Minibinder substitutions against a HEAT repeat protein

The target is a HEAT repeat domain-containing protein from the Bacteroidota/Chlorobiota group, and the sequence here may be one domain of it.

Target sequence: MSENKKVKTLIEKLSSGSDTTVIEAVNELRNYGNSEVIAPIIETLVSHPSERVKSEIIDFLFDLNSEEALKPLIAAIADKRNKEYKNTLISALWHSSLDASDHLTFLVEQAISGDYLTCLEVLTVVENLEGPFDNNELEELIQLLNEKKRKNPETTDMLEQIESVLKNFLLD

The site is mostly helical. It runs from an acidic stretch (Glu56, Asp59, Asp63), past the rings of Phe62, Trp94 and His95, to a hydrophobic patch (Tyr116, Leu117, Leu120) bordered by Glu121 and Glu127. The binder has 66 residues and meets the site with two helices.

Starting binder: NNFFKRTKEQVRLREELAEELDEVFFELKDELKALGPKIFSEEEQKEISDEILADFRQGKKKIKEI

All structures and binding effects described here are model predictions, not experimental findings. Each trial is made on, and compared with, the current lead, which at first is the starting binder.

1. Lys5Pro, in the binder's first helix, has an essentially neutral predicted influence on binding. The Lys5 backbone hydrogen-bonds to target Asp63, whereas proline, lacking an amide hydrogen, rests against target Asn65. Binder Phe4 also loses contact with target Leu64. Proline is probably tolerated because it sits near the helix start. The lead is unchanged.

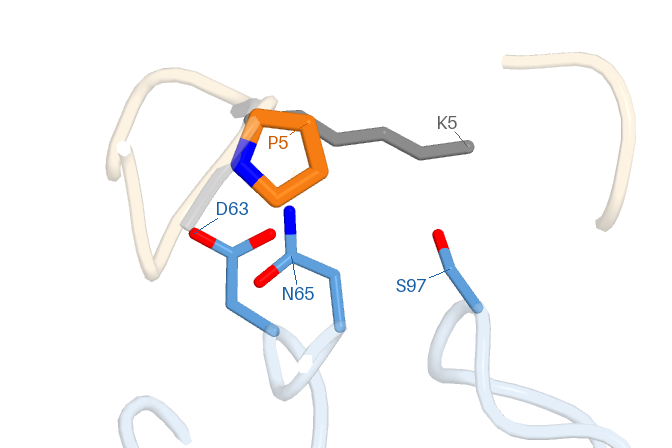
Lys5Pro near target Asp63 and Asn65, with the old side chain gray, the new one orange and target residues blue. Dashes in these pictures mark polar contacts in a single prediction; the text counts only contacts that most of the models share.

2. Carrying Leu53Gln, the binder is predicted to attach far less firmly. Leu53, in the second helix, lies against target Met158 and Gln161; with glutamine, no reliable binding arrangement emerges. A polar amide is probably a poor substitute for leucine beside the nonpolar methionine. Leu53 stays.

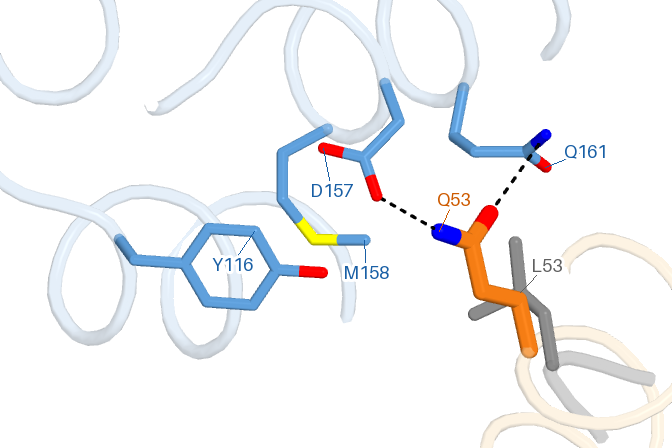
Leu53Gln with target Met158 and Gln161.

3. Given Lys60Glu, the model expects greatly diminished binding. Lys60, in the second helix, rests on target Trp94 and Thr124, and the variant cannot be placed with confidence. The charge reversal plausibly sets a carboxylate against nearby target Glu121, while also shortening the chain that lies along the tryptophan. The substitution is dropped.

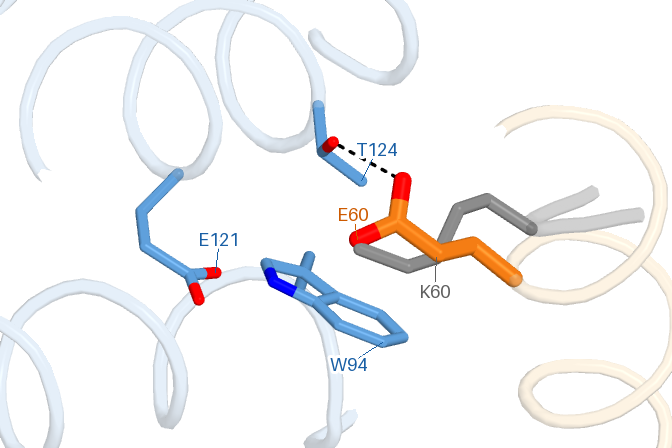
Lys60Glu with target Trp94, Glu121 and Thr124.

4. With Phe3Met, the modelled complex stays about as stable as before. Phe3, at the start of the first helix, contacts target Gly33, Leu64, Ser66 and Ala69 and makes a backbone hydrogen bond with Asn65. Methionine only grazes target residues 63 to 65. Losing so much at so little cost suggests this end contributes little. The lead keeps Phe3.

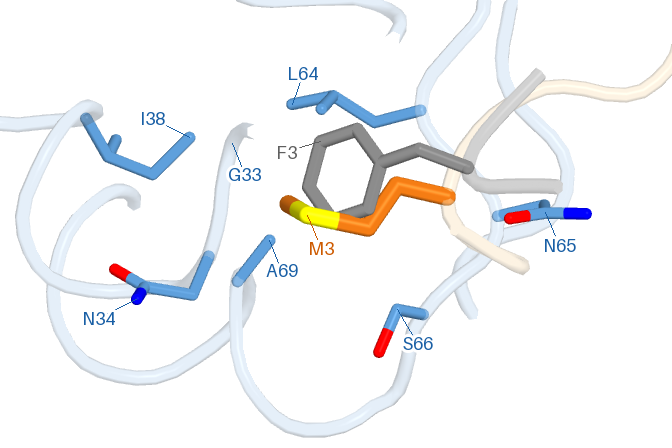
Phe3Met with target Gly33, Leu64, Asn65, Ser66 and Ala69.

5. Phe25Asn, in the first helix, is predicted to disfavor binding strongly. Phe25 covers target Leu120, and the asparagine variant has no dependable docked position. A small polar side chain presumably cannot shield this hydrophobic patch as an aromatic ring does. Phe25 is retained.

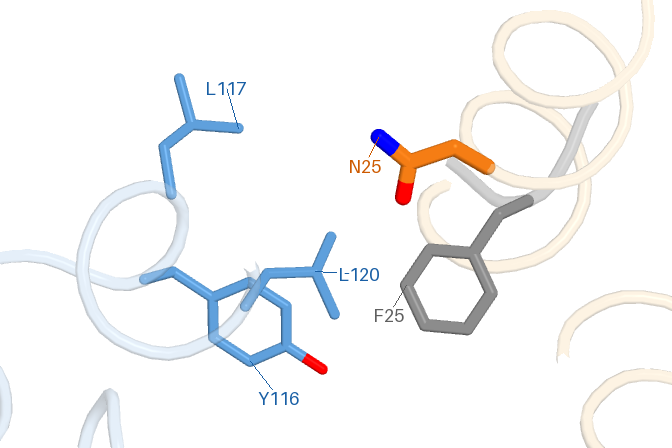
Phe25Asn, with the variant overlaid on the earlier design's pose, beside target Tyr116, Leu117 and Leu120.

6. Carrying Glu15Arg, the binder is expected to attach more firmly. Glu15, in the first helix, touches target Phe62 but sits close to the like charge of Asp59. Arginine forms a salt bridge with Asp59, hydrogen-bonds to the side chain and backbone of Ser55, and lies against Ser55, Ile58 and Phe62. Turning repulsion into attraction likely outweighs the contacts lost at binder Asn2, Phe4 and Arg12. This variant becomes the current lead.

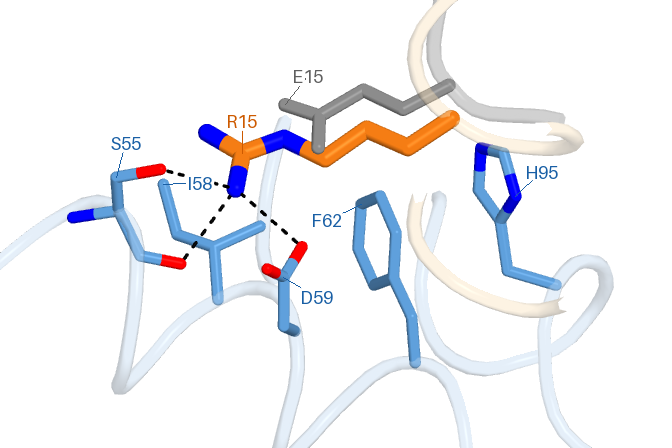
Glu15Arg with target Ser55, Ile58, Asp59 and Phe62.

7. Given Asn2Leu, the model expects practically unaltered binding. Asn2, at the tip of the first helix, only brushes target Asn65 and Ser66. Leucine makes a backbone-to-backbone hydrogen bond with Ser66, which does not use its hydrophobic side chain and apparently adds little. It is not carried forward.

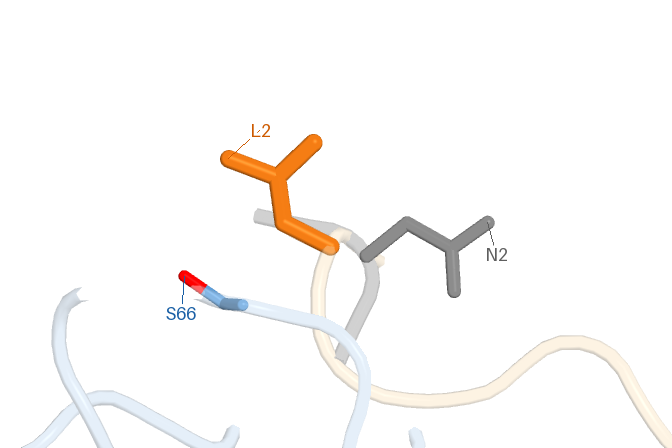
Asn2Leu with target Ser66.

8. With Arg57Met, the complex holds about as well as before in the model. Arg57, in the second helix, contacts target Leu123, forms a salt bridge with Glu127 and hydrogen-bonds to Gln161. Methionine gives up the polar bonds and nestles against Leu123, Thr124 and Glu127, while contacts elsewhere shift both ways. Nonpolar packing may compensate for the lost charge pair. Arg57 stays.

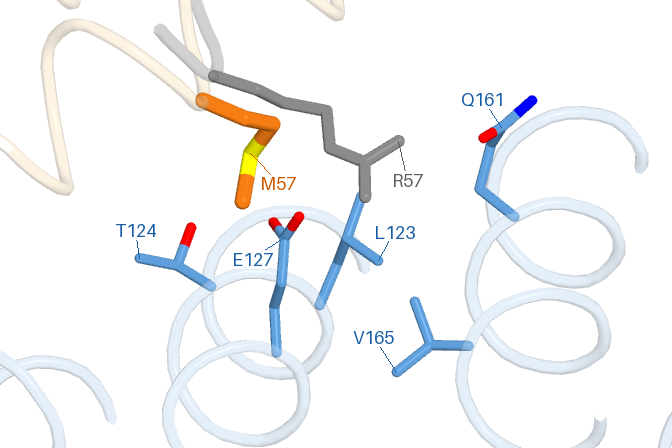
Arg57Met with target Leu123, Thr124, Glu127 and Gln161.

9. Asn1Gln and Arg14Tyr together are predicted to disfavor binding strongly. Position 1 goes from no lasting contact to grazing target Arg30. In the first helix, Arg14 hydrogen-bonds to the backbone of target His95, while tyrosine both hydrogen-bonds to and leans on that histidine. Binder Lys8, Ala18 and Phe25 lose contacts with target Asn27, Trp94 and Tyr116, respectively, though others form near the binder's N-terminus. The ring may shift the helix, but the two effects cannot be separated. Neither substitution is kept.

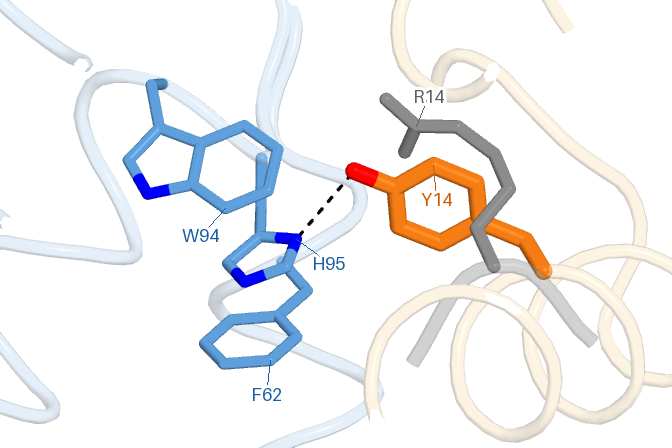
Arg14Tyr with target Phe62, Trp94 and His95.

10. Carrying Val11Phe, the binder is predicted to attach much less firmly. Val11, in the first helix, sits against target Asp59 and Asp63; phenylalanine contacts Phe62 and Asp63 instead. The contacts alone do not explain so large a loss, though the ring may be too bulky for this spot. Val11 remains.

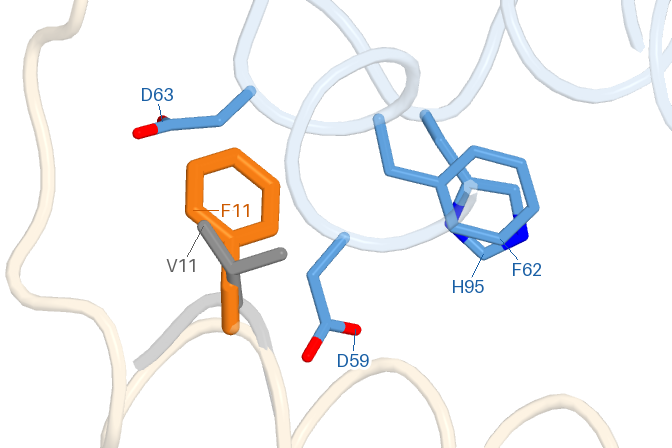
Val11Phe with target Asp59, Phe62 and Asp63.

11. Given Asp22Leu, the model expects improved binding. Asp22, in the first helix, lies near the like charge of target Glu121, whereas leucine settles against target Leu117. Binder Lys60 also gains a salt bridge with Glu121 and a hydrogen bond to Thr124. The substitution probably both relieves repulsion and extends the hydrophobic contact. This variant is the new lead.

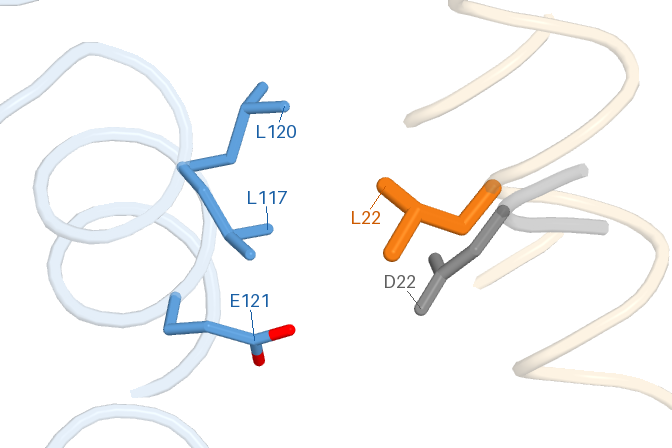
Asp22Leu with target Leu117, Leu120 and Glu121.

12. Owing to Arg15Gln and Lys64Glu, the modelled complex weakens greatly. Gln15 keeps only the contact with target Phe62, losing those with Ser55, Ile58 and Asp59. Late in the second helix, Lys64 hydrogen-bonds to the backbone of target Trp94 and touches Asn128; glutamate instead touches Trp94 and hydrogen-bonds to Asn128. Both substitutions make the binder more negative against an acidic site, a likely cause, although their shares are unknown. Both are discarded.

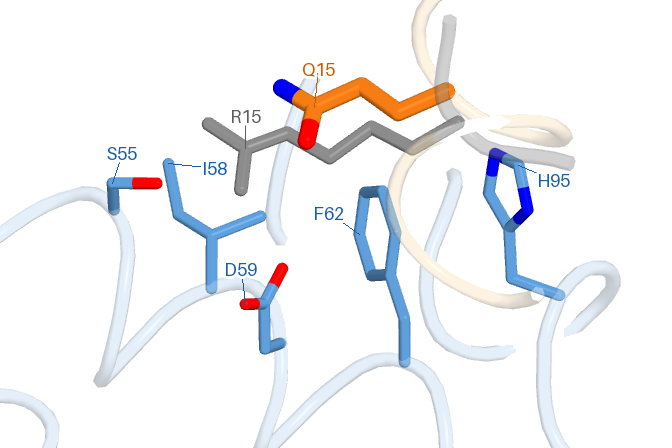
Arg15Gln with target Ser55, Ile58, Asp59 and Phe62.

13. Phe4Leu, early in the first helix, has a roughly neutral predicted influence on binding. Phe4 touches target Arg30, Phe60 and Asp63, while leucine makes no lasting contact. The ring therefore seems dispensable, much like that of Phe3. The current lead stands.

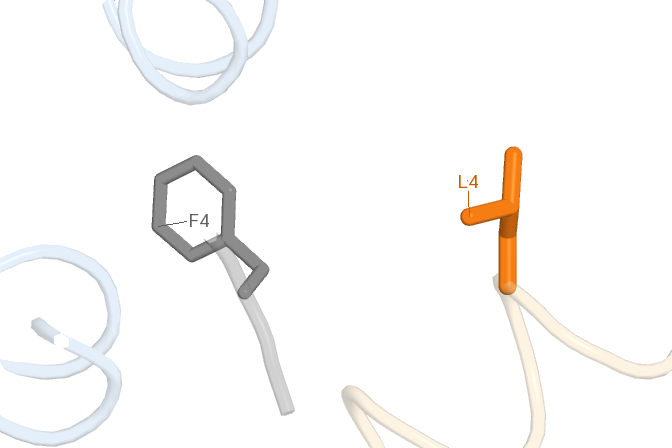
Phe4Leu, with the old binder overlaid on the new pose and no target residue near enough to draw.

14. Carrying Phe4Lys and Ala18His, the binder is expected to attach with about equal firmness. Lys4 loses the phenylalanine's contacts. In the first helix, Ala18 touches target Trp94; histidine keeps that contact, adds His95, and hydrogen-bonds to His95 and Glu121. Binder Arg14, Lys60 and Lys64 gain contacts, but Arg15 loses its hydrogen bonds to target Ser55, so gains and losses may cancel. Neither substitution is adopted.

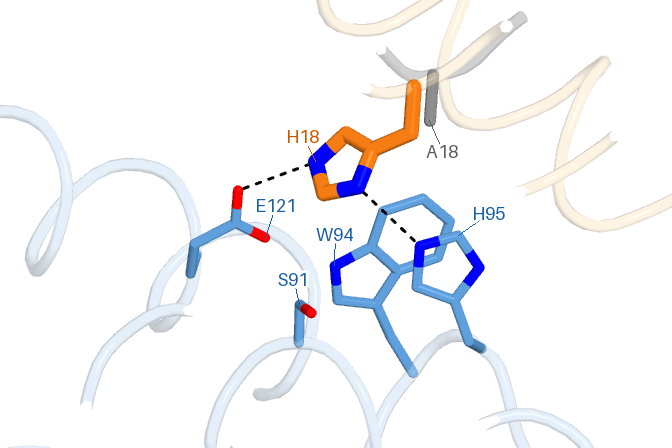
Ala18His with target Trp94, His95 and Glu121.

15. Given Arg6His and Lys60Arg, the model expects improved binding. Arg6, in the first helix, makes a backbone hydrogen bond to target Asp63, whereas histidine has no lasting contact. Arg60 preserves lysine's interactions with target Trp94, Glu121 and Thr124 and adds a hydrogen bond to the Leu120 backbone. Binder Arg12 regains its packing against target Asp59, while Ala18 leaves Trp94. Arginine's broader hydrogen-bonding group is a plausible source of the gain, but neither substitution is tested alone. Both enter the lead.

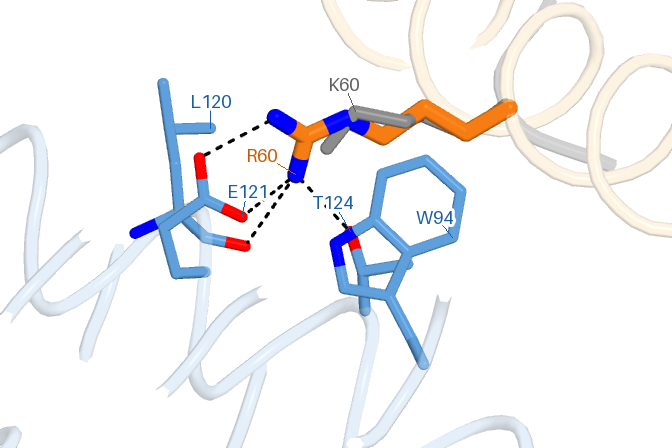
Lys60Arg with target Trp94, Leu120, Glu121 and Thr124.

16. With Phe4Gln and Arg12His, the predicted complex stays about as strong as before. Gln4 keeps the contact with target Arg30 and adds a hydrogen bond to Asn31. In the first helix, His12 replaces arginine's salt bridges to target Glu56 and Asp59 with a hydrogen bond to Asp59, still lying against it. Those bridges may be nonessential, or new contacts, including ones at binder Phe3 and Lys5, may offset them. The lead is unchanged.

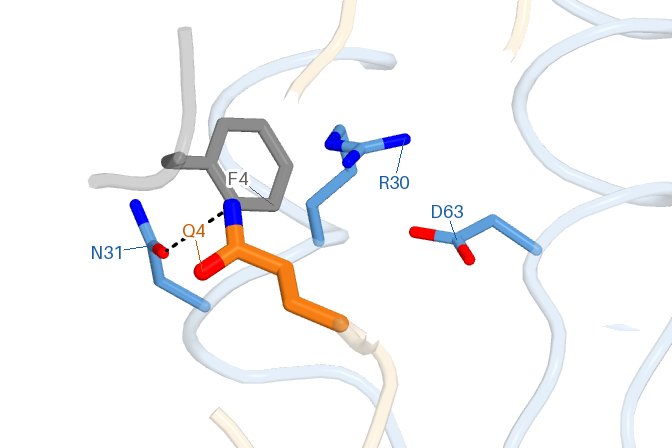
Phe4Gln, with the old binder overlaid on the new pose, beside target Arg30, Asn31 and Asp63.

The best design overall comes from trial 15 and carries Arg6His, Glu15Arg, Asp22Leu and Lys60Arg. It is predicted to bind far better than the starting binder, with a confidently modelled interface.

Final binder: NNFFKHTKEQVRLRRELAEELLEVFFELKDELKALGPKIFSEEEQKEISDEILADFRQGRKKIKEI

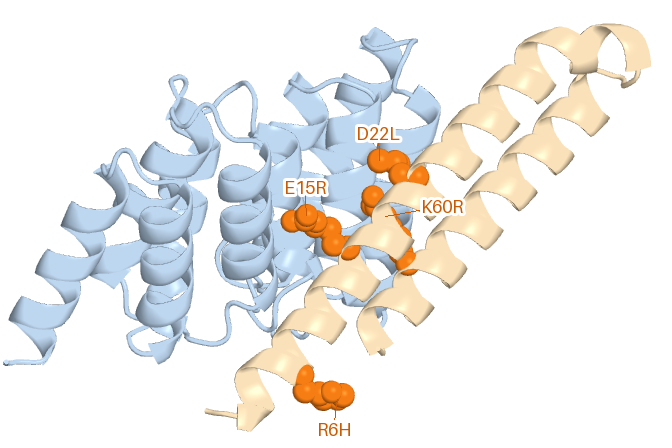
The final complex, with the target pale blue, the binder pale orange and side chains that differ from the start as orange spheres.

For this target, the predictions favor positive charge facing the acidic residues: binder Arg15 at target Asp59, and Arg60 (or lysine) beside target Glu121 and Trp94. They also favor hydrophobic side chains on the nonpolar surface: binder Leu22 and Phe25 over target Tyr116, Leu117 and Leu120, and Leu53 against Met158. Binder Phe26 and Phe56 share the Leu120 patch but are untested. Position 11 does better with compact valine, and Arg14 and Lys64, changed only in losing pairs, are prudent to keep. Positions 2 to 5 tolerate the substitutions tried, and position 57 accepts arginine or methionine. The predictions argue against acidic residues at 15, 22 and 60, polar amides at 25 and 53, and a bulky ring at 11.